Shaping a minibinder against a Microbulbifer helix-turn-helix protein

The binder covers a long stretch of its target, an HTH cro/C1-type domain-containing protein from Microbulbifer. That surface runs from a valine-bearing loop, across a patch of prolines and lysines, to a mixed hydrophobic and acidic segment near the C-terminus. All structures and binding outcomes here are computed, and none has been measured.

Target sequence: MTQKRNNSVLDEAVRVLGSSAELARAIVVSPAFVSQMRSGAKAIPPKLCKKIELATQRVVTRARLRPDVFGPLDDQVSIEIQQAN

The 93-residue starting binder: NLKKKKKKKNLLEDGEYDFEEEDAESMFEYTADRYKSKGVKFSEKRLEELFEKVRERLRKMDPSMSILEKEIDMRNYIRRLLRELAKEEAAAN

Each variant is compared with the parent sequence, meaning the best design so far. Substitutions are always in the binder, and the residues they contact belong to the target.

The first variant is E29Y/Y30Q/E71Q/R79W. Binder E29 and E71 form salt bridges with target K50 and R66, Y30 rests against R62 and F70, and R79 hydrogen-bonds to the G71 backbone. Predicted binding is sharply reduced, and no reliable complex emerges. Losing the charge pairs may contribute, but no single substitution can be blamed.

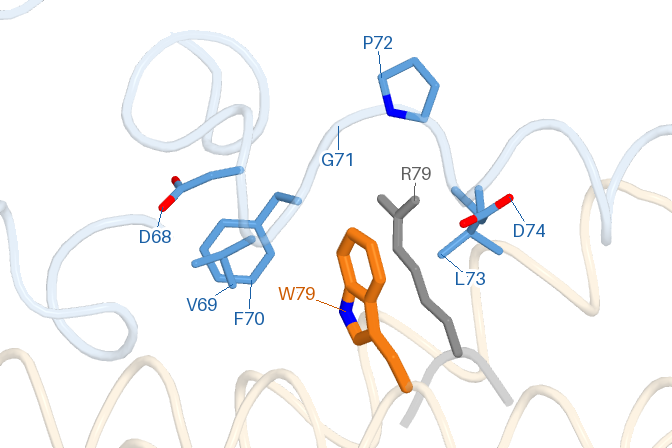
R79W beside target residues D68 to D74, with the old side chain gray, the new one orange and the target blue. Here and below, any dashes link polar atoms that lie close in one sampled model; only those that persist from model to model count as bonds in the text.

Y17P replaces a loop tyrosine lying against target F33, P45 and K47. Predicted binding is unchanged. Proline touches only P45, so the ring's wider reach seems dispensable.

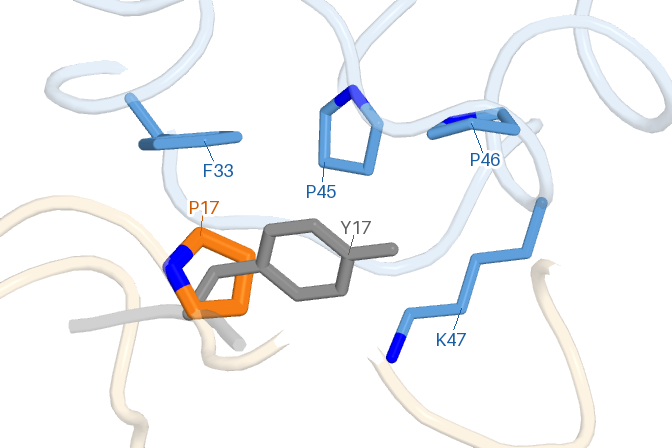
Y17P with target F33, P45, P46 and K47.

Next comes E22R/D23E/R75P/R79F. Binder E22 and D23 touch target K47, with D23 bonding to its backbone, while R75 and R79 bond to the backbones of D68 and G71. The result is a large reduction in predicted binding, with no dependable pose. A proline inside the binder's fourth helix is one plausible cause among several.

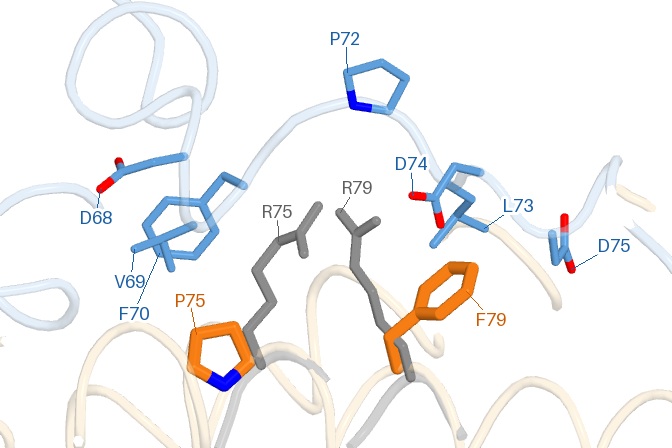
R79F and R75P, laid onto the earlier design's pose, near target D68, V69, F70 and L73.

Y30D changes the second-helix tyrosine that rests on target R62 and F70. Predicted binding is improved, and this becomes the parent sequence. Aspartate keeps both neighbors, while binder E29 gains a salt bridge to R62 and binder K38 a hydrogen bond to Q82. A small acidic residue probably suits the space beside the arginine better than a bulky ring.

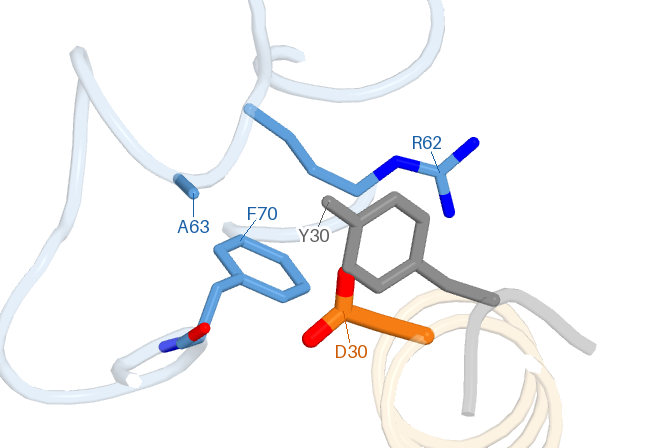
Y30D with target R62, A63 and F70.

In N10H/Y17F/S26A/E29M, binder N10 grazes target V28, Y17 touches P45 and K47, S26 hydrogen-bonds to the P46 backbone and R62, and E29 pairs with K50 and R62. Predicted binding holds level. F17 reaches F33, but H10 and M29 have no stable partners and A26 makes only glancing contact. Binder D30 now forms a salt bridge with R62, perhaps compensating.

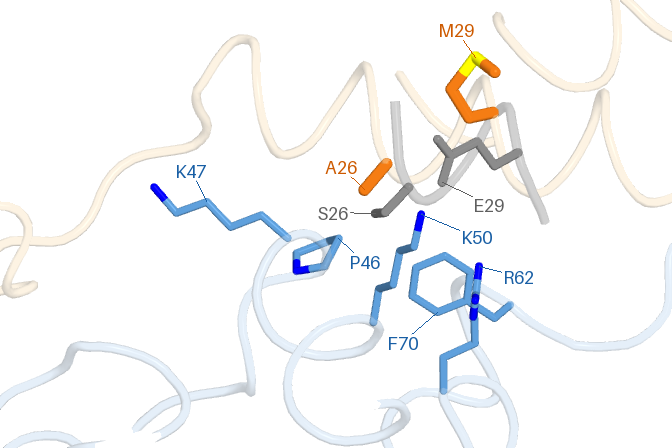
S26A and E29M near target P46, K47, K50, R62 and F70.

K6D reverses a charge in the binder's first helix, where the lysine has no lasting target contact. Predicted binding is unchanged. The aspartate finds no partner either, which likely explains the indifference.

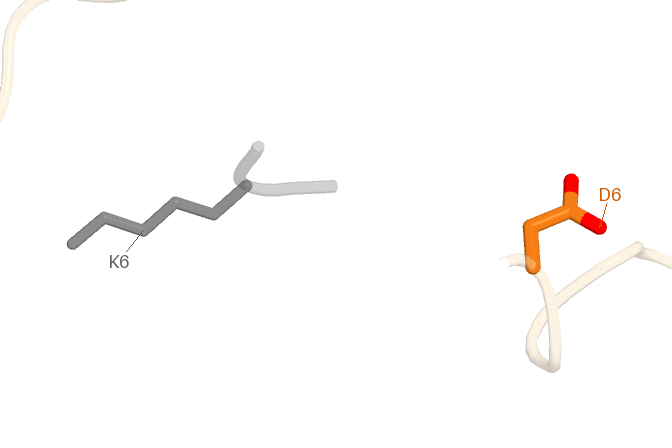
K6D, with the old binder laid onto the new pose and no target residue close enough to draw.

R34Q alters an arginine that bonds to the target F70 backbone and leans on P72 and L73. There is no appreciable change in predicted binding. Glutamine bonds to the L73 backbone instead, apparently an even trade.

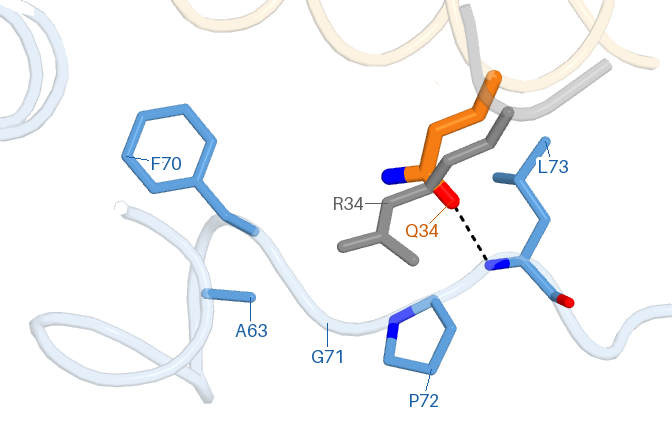
R34Q with target F70, G71, P72 and L73.

D23P replaces the aspartate that sits against target P46 and K47 and bonds to the K47 backbone. Predicted binding is greatly reduced, leaving no credible pose. Proline cannot supply the aspartate's side-chain hydrogen bond and may also distort the binder's second helix.

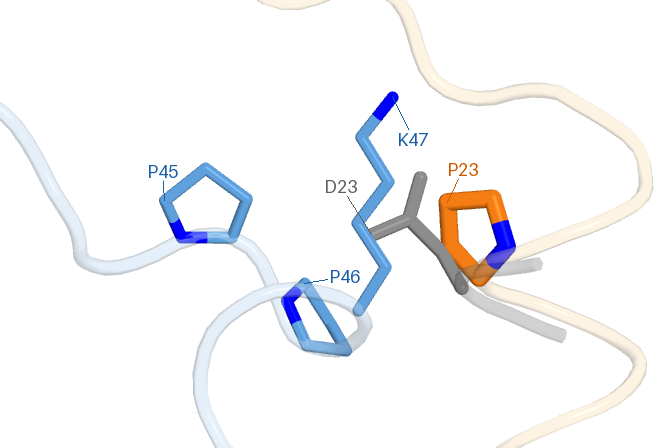
D23P with target P45, P46 and K47.

Y35M/G39M/E71I/R79I follows. Binder Y35 touches target L73 and S78 and hydrogen-bonds to D75, G39 brushes I81 and N85, E71 pairs with R66, and R79 bonds to the G71 backbone. Predicted binding is heavily reduced, and the complex cannot be placed with confidence. These hydrophobic replacements cannot make the same polar links, which may be why.

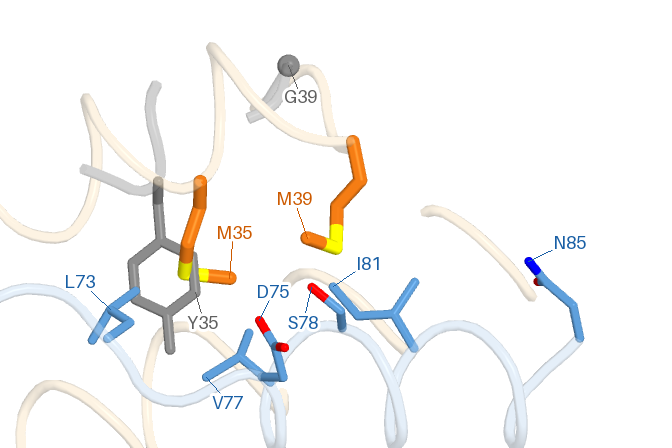
Y35M and G39M near target L73, D75, S78, I81 and N85.

E13F/Y17H changes the binder loop, where E13 skims target S30 and Y17 meets P45 and K47. Predicted binding stays about the same. H17 keeps those contacts, and F13 settles on V29, F33 and P45 with a backbone bond to S30. Binder L12 loses F33, however, so one hydrophobic contact may simply displace another.

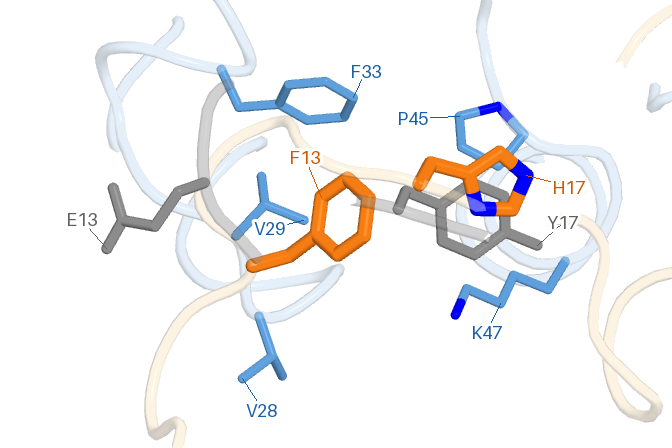
E13F and Y17H near target V29, F33, P45 and K47, with the old binder laid onto the new pose.

Y35F/R79Q removes the hydroxyl from the tyrosine bonded to target D75 and shortens the arginine bonded to the G71 backbone. Predicted binding is reduced. Both bonds disappear, F35 shifts to V77, and binder K38 and R83 lose contacts too. The original pair probably steadies this end of the interface, though their separate shares are unknown.

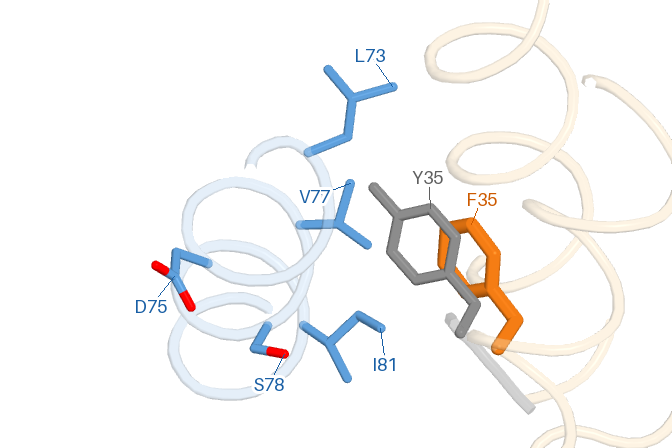
Y35F with target L73, D75, V77, S78 and I81.

In R34Q/R75V, binder R34 starts out bonded to the target F70 backbone, while R75 bonds to the D68 backbone and touches V69. Predicted binding is improved, and the pair joins the parent sequence. Q34 bonds to the G71 and L73 backbones, and V75 keeps the V69 contact. Since R34Q alone was neutral, R75V appears to make the difference, by itself or with Q34. A compact hydrophobic side chain may fit better against V69.

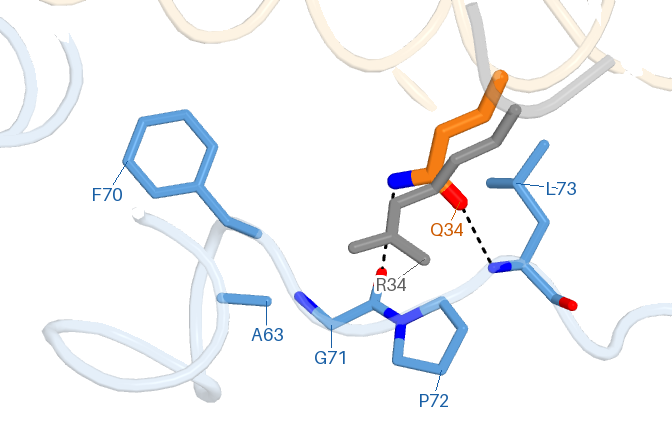
R34Q beside target F70, G71, P72 and L73.

R80K/A90L changes an arginine with no regular target partner and an alanine touching target I81. Predicted binding is unchanged. K80 remains unengaged and L90 still meets I81, so the extra bulk seems to add little.

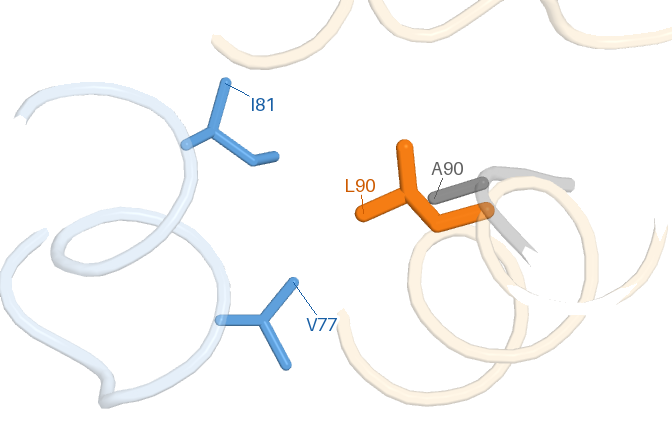
A90L with target V77 and I81.

The next variant is K6D/S26V/K38L/A90L. Binder K6 makes no steady contact, S26 now only grazes target P46, K47 and F70, K38 touches L73 and S78 and bonds to Q82 and N85, and A90 meets I81. Predicted binding is improved, and all four substitutions are carried forward. V26 nestles against K47, K50 and F70, L38 lies on S78 and Q82, and the other two gain no partners. Hydrophobic packing at 26 and 38 is the likeliest explanation, although neither substitution is tested alone.

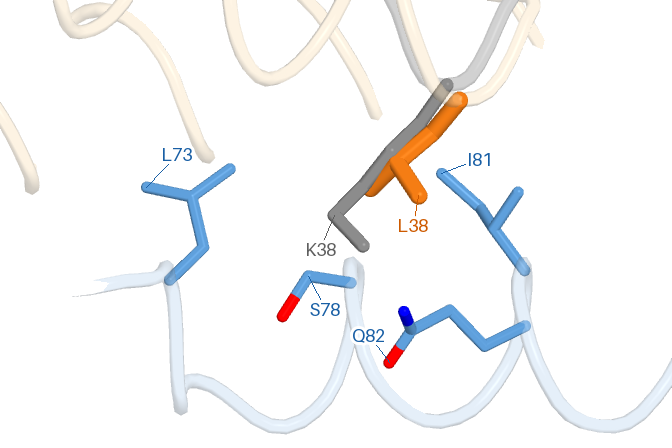
K38L with target L73, S78, I81 and Q82.

D14G/D23V removes two aspartates, one hydrogen-bonded to target Q36 and the other to the K47 backbone. Here predicted binding is reduced. G14 hardly reaches the target, V23 retains only P46, and binder E71 ends up near the like-charged target D68. The lost hydrogen bonds are a plausible cause.

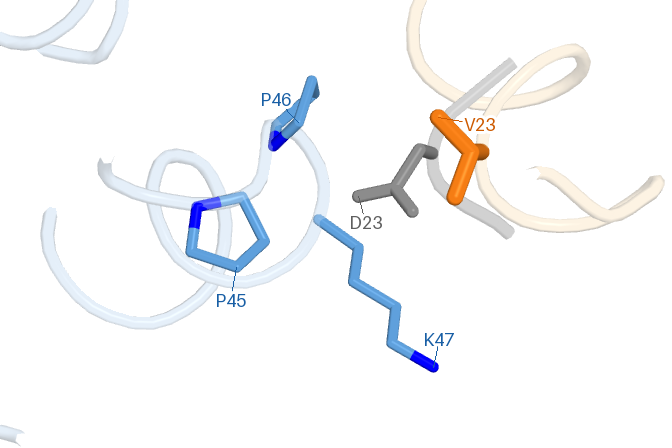
D23V with target P45, P46 and K47.

In K9R/L12Y/E20V/R83K, binder K9 brushes target V28, E20 pairs with K47, and R83 touches D75 and V77. Binder L12 makes backbone bonds to V28 and S30 and packs against V29, F33 and L48. Predicted binding is essentially unchanged. K83 keeps its neighbors, but R9 and Y12 disengage and V20 loses the salt bridge. The contacts do not explain why this costs so little.

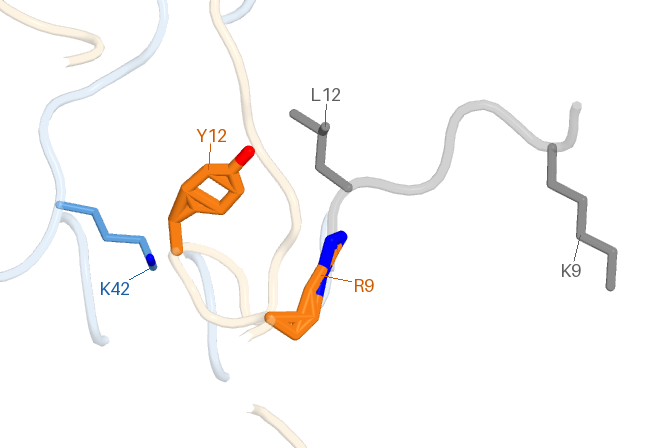
L12Y and K9R with target K42, the old binder laid onto the new pose.

N10D/L12E/D30T/E48R alters binder N10, which skims target V28, L12 with its hold around V29, D30, which pairs with R62, and the unengaged E48. Predicted binding again stays level. D10, E12 and R48 have no stable contacts, while T30 hydrogen-bonds to R62 and still touches F70. A small polar residue may be enough at 30.

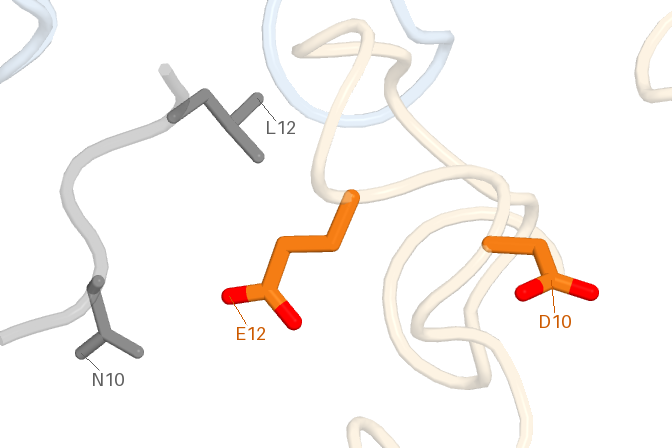
L12E and N10D, with the old binder laid onto the new pose and no target residue near enough to draw.

In L11Y/D14A/E22R/D23Y, binder L11 packs against target V28 and V29, D14 bonds to Q36, E22 touches K47, and D23 bonds to the K47 backbone. Predicted binding is strongly reduced. Y11 keeps only V28, both aspartate bonds vanish, and binder E20 loses its salt bridge. Y23 does touch P45, P46 and K47, but packing seems a poor replacement, and R22 brings positive charge beside K47.

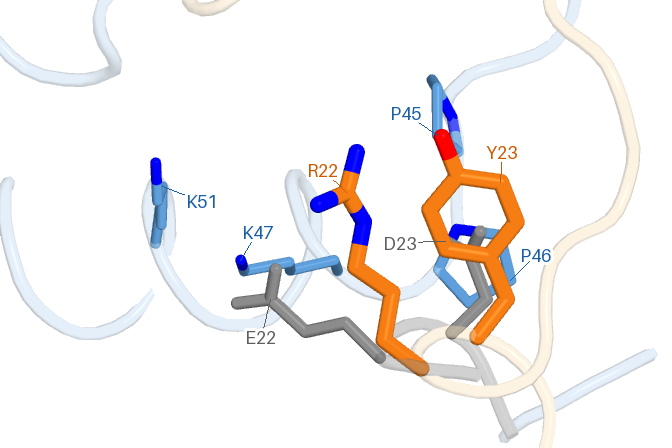
D23Y and E22R near target P45, P46, K47 and K51.

The best design overall is the starting binder with K6D/S26V/Y30D/R34Q/K38L/R75V/A90L. Its predicted binding is greatly improved over the start, and its interface is modelled with confidence.

Final sequence: NLKKKDKKKNLLEDGEYDFEEEDAEVMFEDTADQYKSLGVKFSEKRLEELFEKVRERLRKMDPSMSILEKEIDMVNYIRRLLRELAKEELAAN

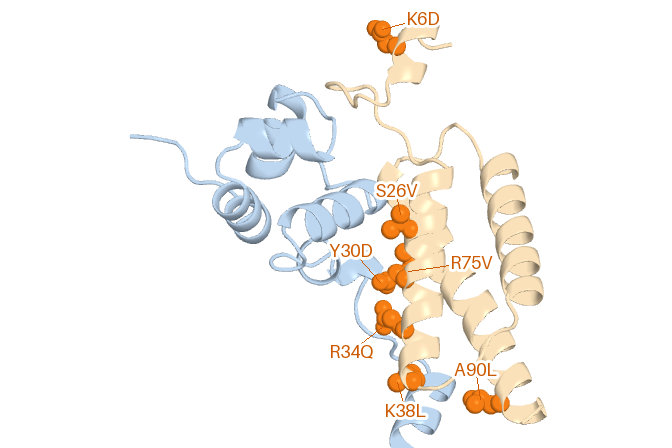
The whole final complex, with the target pale blue, the binder pale orange and side chains that differ from the start as orange spheres.

The predictions favor an interface carried by the binder's second and fourth helices. They favor aspartate at binder position 23 against the target K47 backbone, and a small acidic or polar residue at 30 beside target R62. Binder Y35 and R79, bonded to target D75 and the G71 backbone, look worth keeping, as do D14 by target Q36 and E71 by target R66, though all four were changed only in combinations. Hydrophobic side chains are favored as part of the improved combinations: valine at 26 against target F70, valine at 75 against target V69, and leucine at 38 along target S78 and Q82.

Binder positions 6, 12 and 17 appear tolerant, and glutamine serves at 34. The changes to avoid are proline in the contacting helices and trading away the polar anchors, since every variant that replaces binder D23 or R79 has reduced predicted binding.